# Substitutions in a minibinder against an RCK N-terminal domain-containing protein

Our target was an RCK N-terminal domain-containing protein from Bacillaceae.

Target sequence: MTLPQTEDAILVCIPNEEVLLRVQSHLSDSHSCCLVSSDPQVIRALKSRGHQRVVEFGLKDEYLILQGRFMKVIVFESEIAETCTLLKVIRNSTCAPIIVAATVHGYPMRLYCTYGAKYVVYSKSSNISCLLS

Starting binder sequence: MSEEEELEKALEEQREEYEKNGDMLIEIMGEDAYMILVLIIVNGKVKFPVAGNVPLDEEKILEIAEKFISKEISFSELLRKLEELMEEAANQ

Predicted starting complex, target first:
Amino acid sequence: MTLPQTEDAILVCIPNEEVLLRVQSHLSDSHSCCLVSSDPQVIRALKSRGHQRVVEFGLKDEYLILQGRFMKVIVFESEIAETCTLLKVIRNSTCAPIIVAATVHGYPMRLYCTYGAKYVVYSKSSNISCLLS
Amino acid sequence: MSEEEELEKALEEQREEYEKNGDMLIEIMGEDAYMILVLIIVNGKVKFPVAGNVPLDEEKILEIAEKFISKEISFSELLRKLEELMEEAANQ
């Protein structure tokens, strides 16, 4: 069986406003993103910037209801415990590989992989557009 | 020191190098906690990777990473190719 290789969307999880401020300028360069957040202020800001695919969820939700298929998921790290909670919800919501875009917090690769991450990537802010490619 | 402790020490050294000088650090875990590939990019060049429980094909890894650095392949393609190498190595 040959699996379809052409998925046209990327799922991007922005957990809070601090992350949004860091990544928002790179989102205008992405044509096929579905943006998700558990933070209502992030959702409000994304919608006010004109993003078409913005989905809010709760940290207590079992999964997200998503339309379409995704080639990958980028989860921007916040606090470690919150990031693990986000990963649990997202892994129940899509089969796409999950990448954690991490900061220097103690390098919890195995912990994040236990919660569903496939890759953990650390990079300078200038490389955020690269992660979305 | 056990093989697990040696791997953990090697991982810590790569992470410290990333903090001091690195552009990007990519950590990939396979089917279990000891199928690990770590790739570090420093000043636009790939340093030798660290691998646990996976025979390291350094030449192929460097080739793939150089294509990513030169923008010949996307980030998504980089990750897919590294995963394929891990899978090939695990089947030996």

Every structure and outcome here was predicted by computation, and nothing was measured in a laboratory.

## Glycine 22 to glutamate, glutamate 27 to isoleucine, alanine 33 to glutamate

Our first candidate underperformed the starting design badly in silico. On the binder's first strand, Glu27 had paired its backbone with target Val120, whereas Ile27 rested against Val121 in a shifted pose. Of the loop substitutions, Glu22 gained a backbone hydrogen bond to target Ser126, and Glu33 lost one to Arg110.

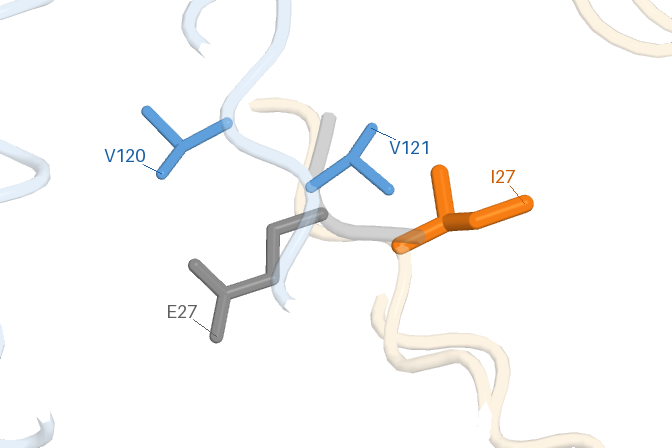
Glutamate 27 to isoleucine near target Val120 and Val121 (blue), with the old binder overlaid on the new pose, the old side chain gray and the new one orange. Dashes in these pictures mark polar contacts in a single prediction; only those that persist from model to model count as bonds in the text.

## Glutamate 8 to lysine, alanine 33 to valine

Predicted affinity fell below that of the start. Both binder positions had held target Arg110, Glu8 through a salt bridge from the first helix and Ala33 through its backbone. Both links disappeared. Lysine may have repelled the arginine, though we could not separate its effect from valine's.

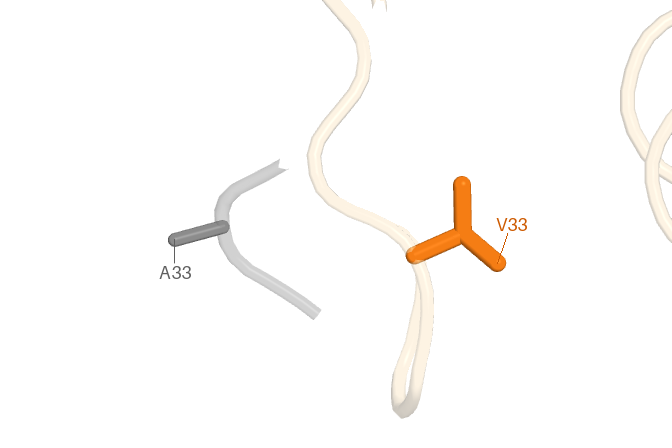
Alanine 33 to valine, with the old binder overlaid on the new pose and no target residue close enough to draw.

## Leucine 39 to isoleucine, glutamate 83 to aspartate

This pair outperformed the start in silico and was carried forward. On the binder's third helix, the shorter Asp83 kept the salt bridge to target Lys118 and packed against Tyr119, where glutamate had made a hydrogen bond. Position 39, on the second strand, had no lasting target contact, so any contribution was presumably indirect.

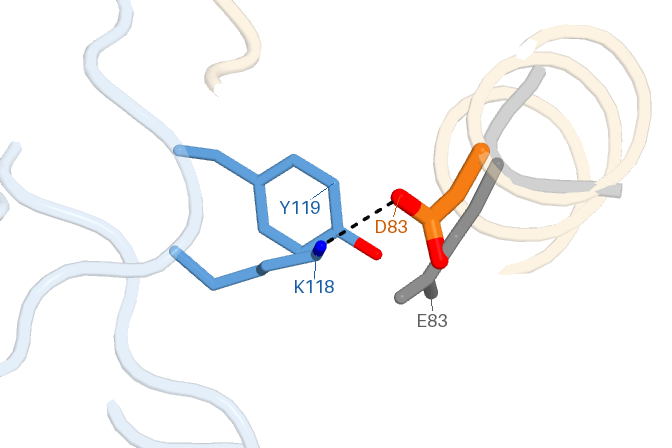
Glutamate 83 to aspartate, beside target Lys118 and Tyr119.

## Alanine 10 to glycine, tyrosine 34 to isoleucine

Against the new best design so far, predicted binding was reduced. The binder's second-strand Tyr34 had grazed target Arg110; isoleucine did not, and neighboring Ala33 lost its packing there too. Position 10 lay outside the interface, but glycine may have loosened the first helix.

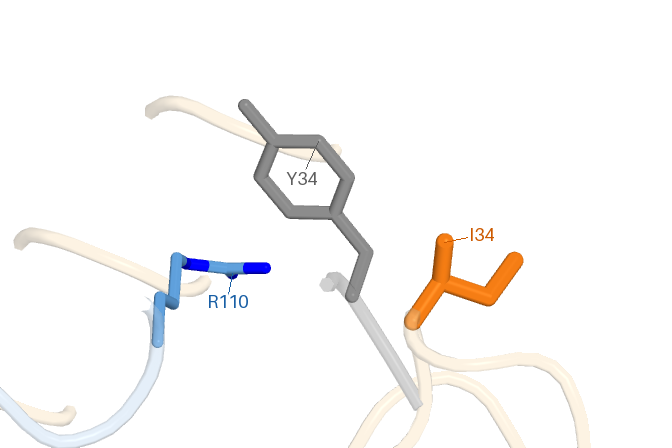
Tyrosine 34 to isoleucine, near target Arg110.

## Methionine 24 to leucine, serine 76 to aspartate

The calculation strongly disfavored this candidate. First-strand Leu24 kept methionine's contact with target Ser123 but not with Val121. On the third helix, Ser76 had hydrogen-bonded to target Lys72 and Ser133, while aspartate formed a salt bridge with Lys72 and released Ser133. So a new salt bridge was no guarantee of progress.

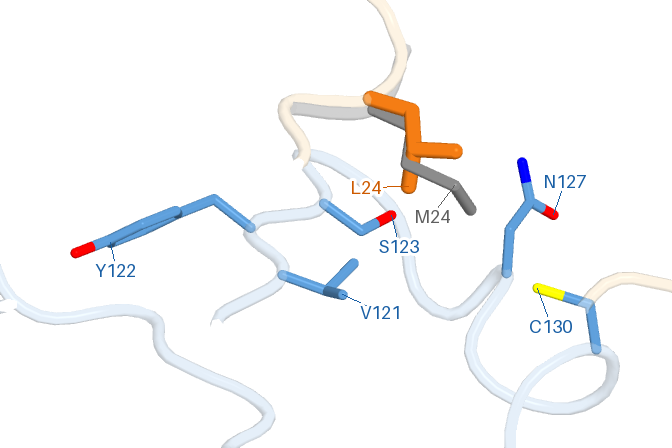
Methionine 24 to leucine, near target Val121, Ser123 and Asn127.

## Methionine 24 to leucine, aspartate 32 to lysine, glutamine 92 to asparagine

Predicted affinity rose, and all three substitutions joined the best design so far. Leu24 again touched target Ser123, while loop positions 32 and 92 stayed off the interface.

Elsewhere, binder Leu11 gained packing against target Met109, binder Arg15 bonded to the backbone of target Tyr107, and binder Tyr18 settled against target Ser123. The binder's Glu8 salt bridge and Glu19 contacts with target Tyr107 disappeared. No single substitution could be credited.

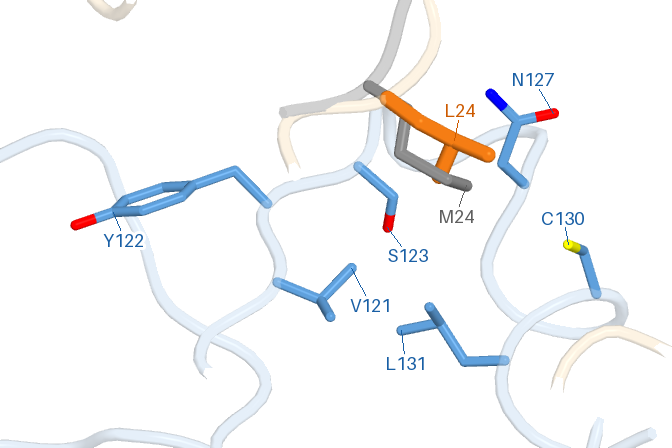
Methionine 24 to leucine, among target Val121, Ser123, Cys130 and Leu131.

## Leucine 11 to methionine, tyrosine 18 to glutamine

These first-helix substitutions sharply reduced predicted binding. Met11 lost leucine's packing against target Met109. Binder Tyr18 had lain across target Tyr122, Ser123 and Lys124, bonding to the backbone of the latter two, but glutamine reached only Tyr122. The broad ring and its hydroxyl probably suited that stretch better.

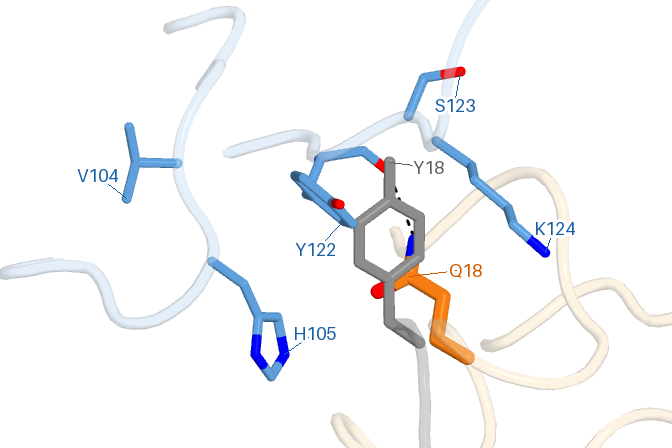
Tyrosine 18 to glutamine, facing target Tyr122, Ser123 and Lys124.

## Isoleucine 61 to valine, serine 76 to aspartate

Predicted binding was essentially unchanged, and neither substitution was kept. Binder Asp76 again exchanged serine's hydrogen bonds, including those to target Ser133, for a salt bridge with target Lys72, perhaps an even trade here. Position 61, on the second helix, had no stable target contact either way.

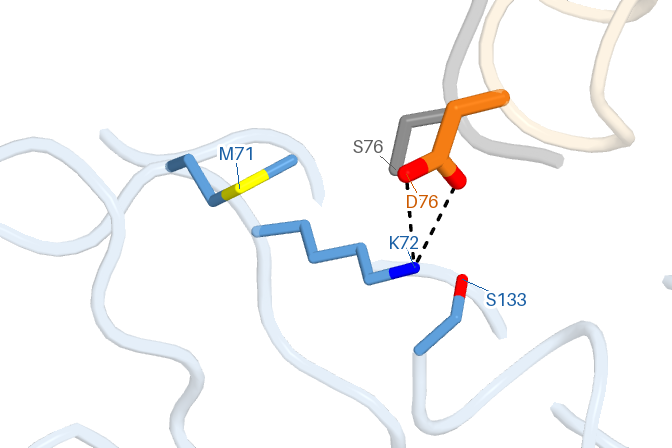
Serine 76 to aspartate, with target Met71, Lys72 and Ser133.

## Leucine 25 to isoleucine, leucine 79 to methionine

Predicted affinity fell steeply, and the binder could no longer be placed reliably. First-strand Leu25 had paired with and packed against target Tyr122, while third-helix Leu79 had covered target Ile99 and Tyr119. Both replacements were hydrophobic too, hinting that shape mattered, but we had no trustworthy new contacts to examine.

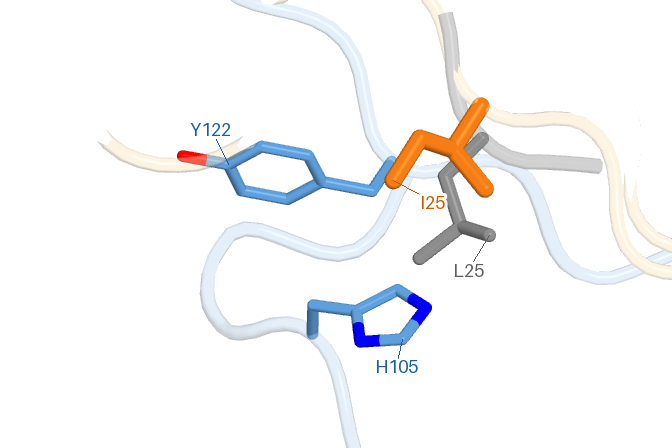
Leucine 25 to isoleucine, near target His105 and Tyr122.

## Leucine 11 to glutamate, glutamate 27 to leucine

This candidate underperformed by a wide margin in silico. Binder Leu27 kept the pairing with target Val120 and added packing against Met109 and Tyr122. Binder Glu11 still touched target Met109 and even bonded to its backbone. Placing a charge against that hydrophobic residue may have been costly, as may the loss of binder Asp83's contacts with target Tyr119.

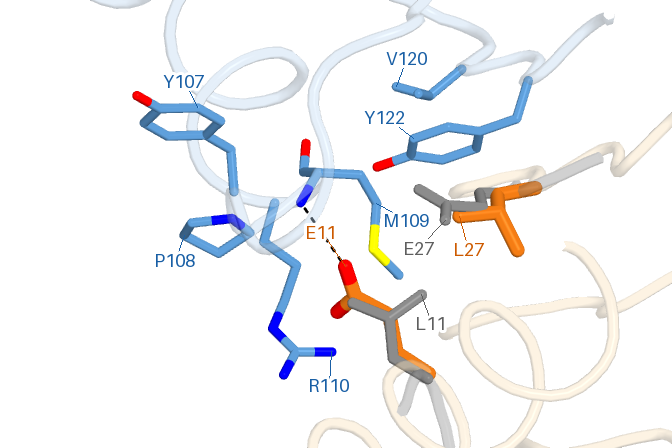
Glutamate 27 to leucine and leucine 11 to glutamate, around target Met109, Val120 and Tyr122.

## Aspartate 23 to valine, leucine 79 to methionine

The pair was heavily disfavored by the calculation, which found no dependable placement. First-strand Asp23 had made a backbone hydrogen bond to target Asn127. Both candidates carrying Met79 had now lost their pose, suggesting that leucine fitted target Ile99 and Tyr119 better, although that substitution was never tested alone.

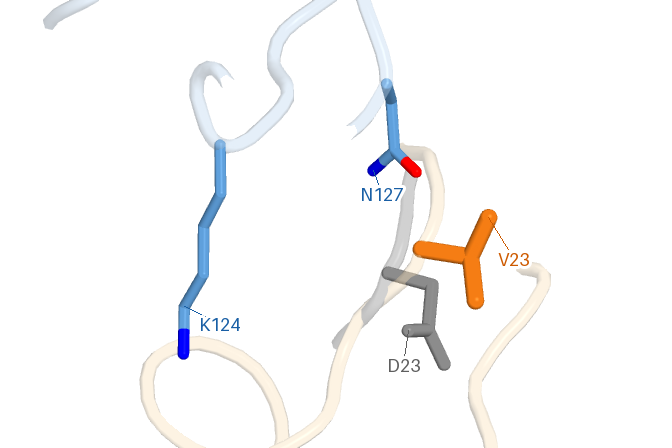
Aspartate 23 to valine, beside target Lys124 and Asn127.

## Leucine 24 to tyrosine, methionine 29 to tryptophan

Predicted affinity held roughly level, so the best design so far stood. Tyr24 touched target Ser123 as leucine had. Farther along the strand, Trp29 kept target Arg110 and Cys113, lost Met109 and added backbone pairing with Lys118. There seemed to be room for these rings, without net benefit.

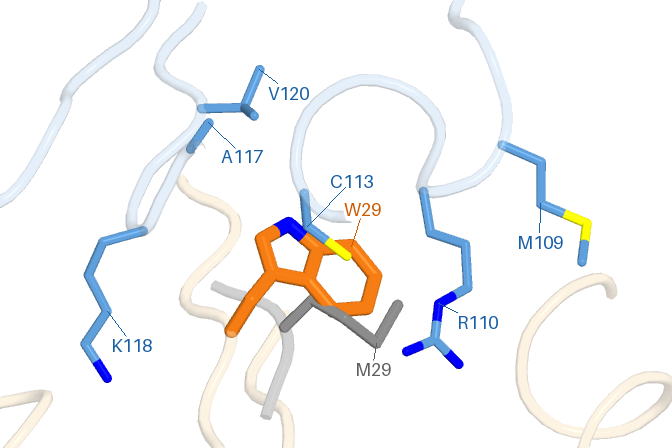
Methionine 29 to tryptophan, among target Met109, Arg110, Cys113 and Lys118.

## Leucine 24 to lysine, glutamate 27 to arginine, serine 74 to threonine

Here predicted binding was greatly reduced. Lys24 gave up the packing against target Ser123, and the strand slipped: Arg27 paired with target Tyr122, leaving target Val120 to binder Met29. The first helix lost contacts with target Met109 and Tyr107. Closer packing of loop residue Thr74 against target Ser133 apparently could not compensate.

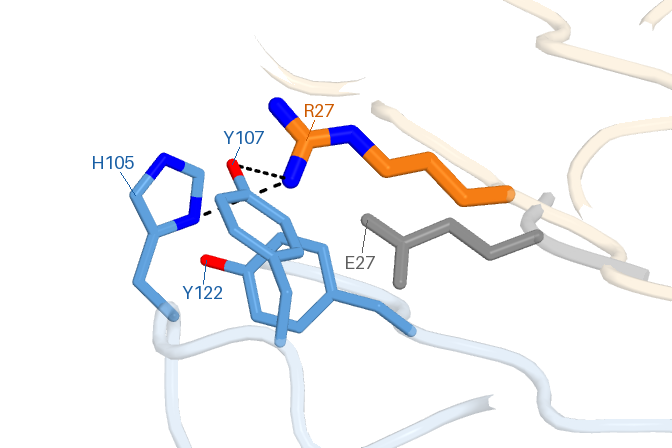
Glutamate 27 to arginine near target His105, Tyr107 and Tyr122, with the old binder overlaid on the new pose.

## Aspartate 23 to glutamate, isoleucine 26 to phenylalanine, isoleucine 36 to tyrosine

In silico, this candidate underperformed severely. Glu23 lost the bond to target Asn127. First-strand Phe26 reached target Val121, Ser123 and Cys130, where isoleucine had made only glancing contact, and second-strand Tyr36 traded target Met109 for Arg110. Binder Glu27 now paired with target Tyr122, so the added bulk may have pushed the strand out of register.

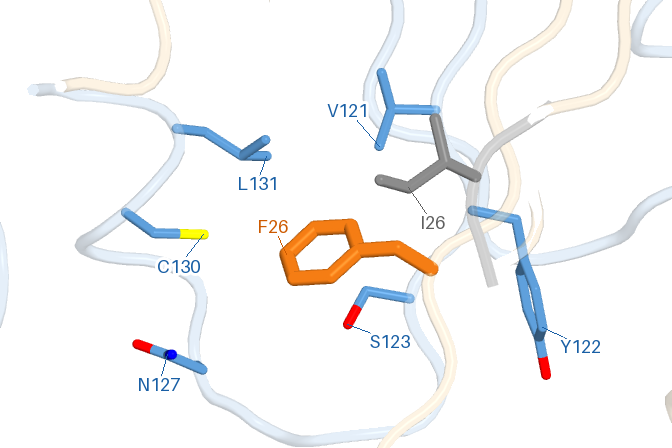
Isoleucine 26 to phenylalanine near target Val121, Ser123 and Cys130, with the old binder overlaid on the new pose.

## Leucine 25 to isoleucine, glutamate 27 to methionine

We saw a large fall in predicted affinity. The local contacts did not explain it, since both residues kept their backbone pairing and Met27 added packing against target Met109. Binder Arg15 and Tyr18, however, lost hydrogen bonds to target Tyr107 and Lys124, so the strand substitutions may have disturbed the first helix.

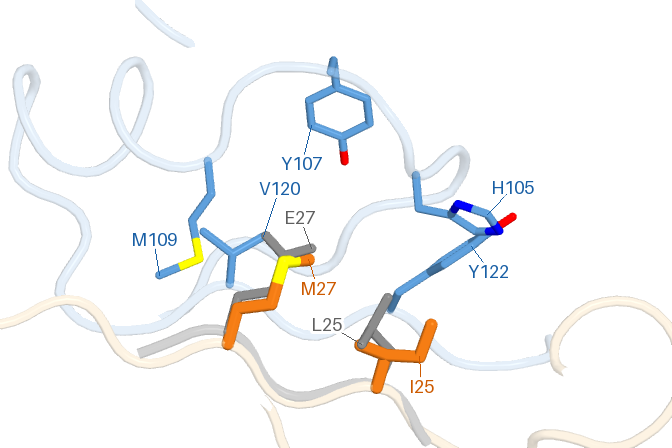
Glutamate 27 to methionine and leucine 25 to isoleucine, facing target Met109, Val120 and Tyr122.

## Glutamate 8 to leucine, glycine 22 to aspartate

The calculation disfavored this pair by a large margin. Both original residues had merely brushed the target, and neither replacement engaged it firmly. Yet binder Leu11 came away from target Met109, and binder Arg15 from target Tyr107. Possibly the loop after the first helix needed glycine's flexibility.

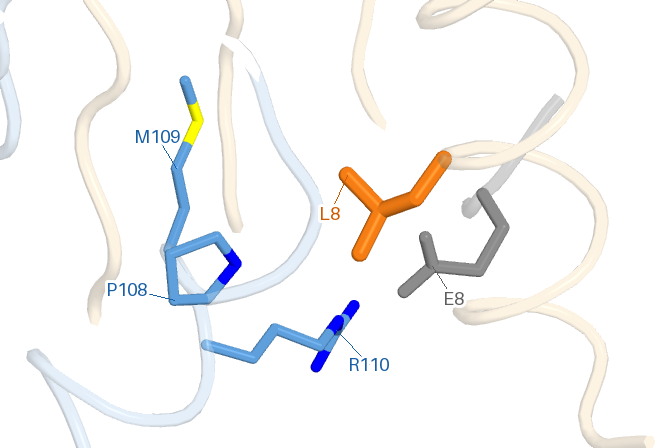
Glutamate 8 to leucine, near target Pro108, Met109 and Arg110.

## Tyrosine 18 to leucine, leucine 24 to phenylalanine, methionine 35 to glutamate

Predicted binding was much reduced. Leu18 retained only target Tyr122 and none of tyrosine's hydrogen bonds. Phe24 added packing against target Asn127 and Cys130, while second-strand Glu35 lost a faint contact with target Met109. As with glutamine earlier, removing the binder's Tyr18 was a plausible but unisolated cause.

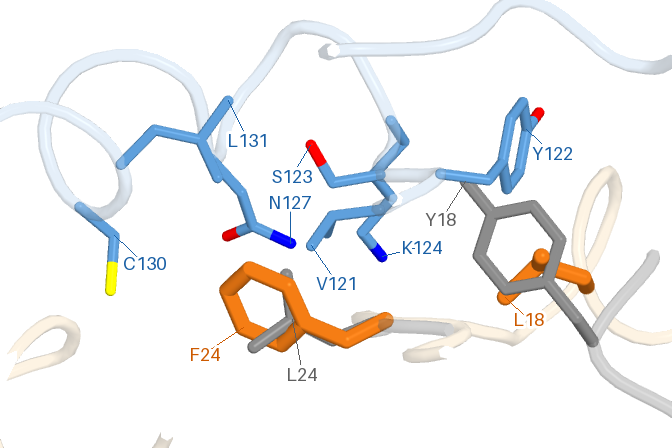
Leucine 24 to phenylalanine and tyrosine 18 to leucine, with target Tyr122, Ser123, Asn127 and Cys130.

## Leucine 25 to valine, isoleucine 36 to leucine

Predicted affinity dropped far below that of the best design so far. Val25 still paired with target Tyr122, but Leu36 lost target Met109, as did binder Leu11. Every candidate with a beta-branched residue at position 25 had fared poorly, though always alongside another substitution.

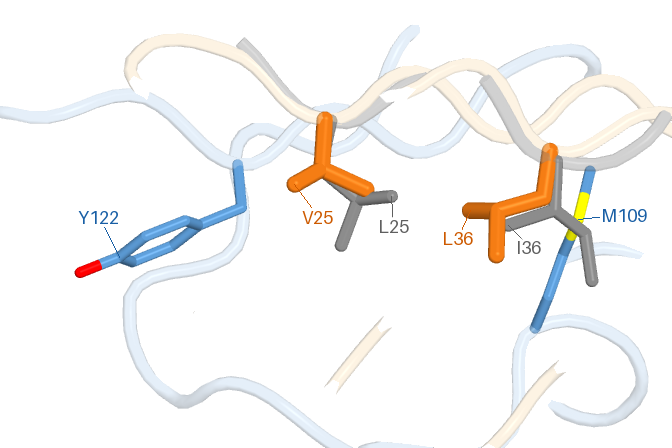
Leucine 25 to valine and isoleucine 36 to leucine, beside target Met109 and Tyr122.

## Glutamate 31 to glycine, isoleucine 61 to valine, serine 76 to aspartate

This candidate greatly underperformed in silico. Binder Asp76 again bridged to target Lys72 and released Ser133, while positions 31 and 61 stayed off the interface. Recall that Val61 and Asp76 together had been neutral, which pointed to Gly31, at least in this combination. Glycine may have made its loop too flexible.

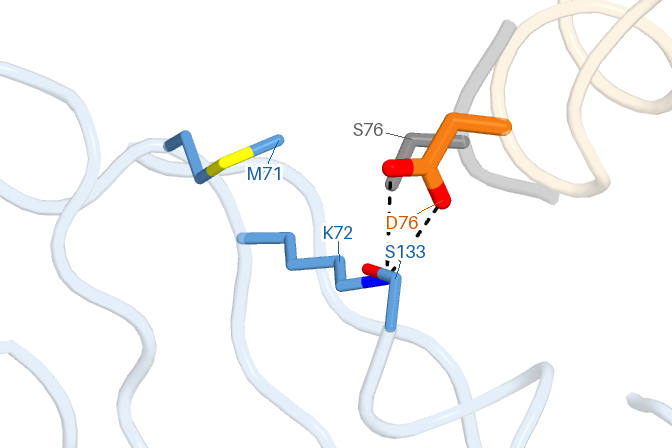
Serine 76 to aspartate, near target Met71, Lys72 and Ser133.

## The substitutions carried forward

The overall best design combined leucine 39 to isoleucine and glutamate 83 to aspartate with methionine 24 to leucine, aspartate 32 to lysine and glutamine 92 to asparagine. It far outperformed the start in silico, with a confidently predicted interface.

Final sequence: MSEEEELEKALEEQREEYEKNGDLLIEIMGEKAYMILVIIIVNGKVKFPVAGNVPLDEEKILEIAEKFISKEISFSELLRKLDELMEEAANN

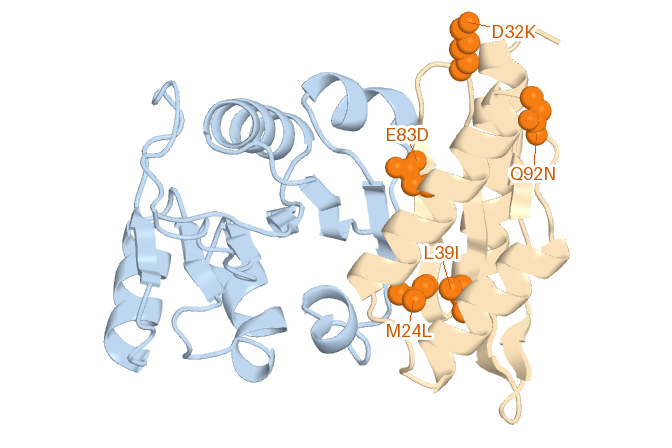
The whole final complex, with the target pale blue, the binder pale orange and side chains that differ from the start as orange spheres.

So what did this target want? The predictions favored a binder strand held in register, with Leu25 and Glu27 pairing with the backbones of target Tyr122 and Val120. They favored hydrophobic Leu7, Leu11, Met29 and Ile36 around target Met109, Arg15 bonding to target His105 and Tyr107, and a tyrosine at position 18 spanning target Tyr122 to Lys124.

From the other helices, the preferred design set Phe68 and Phe75 against target Cys130, Leu79 against target Ile99 and Tyr119, a small polar residue at 76 beside target Lys72, and an acid at 83 beside target Lys118.

The calculation disfavored candidates that replaced binder Leu11, Tyr18, Leu25, Glu27, Ile36 or Leu79, shifted the strand, removed Gly22, or introduced glycine at 10 or 31. Because substitutions came in groups, most of these warnings remained inferences.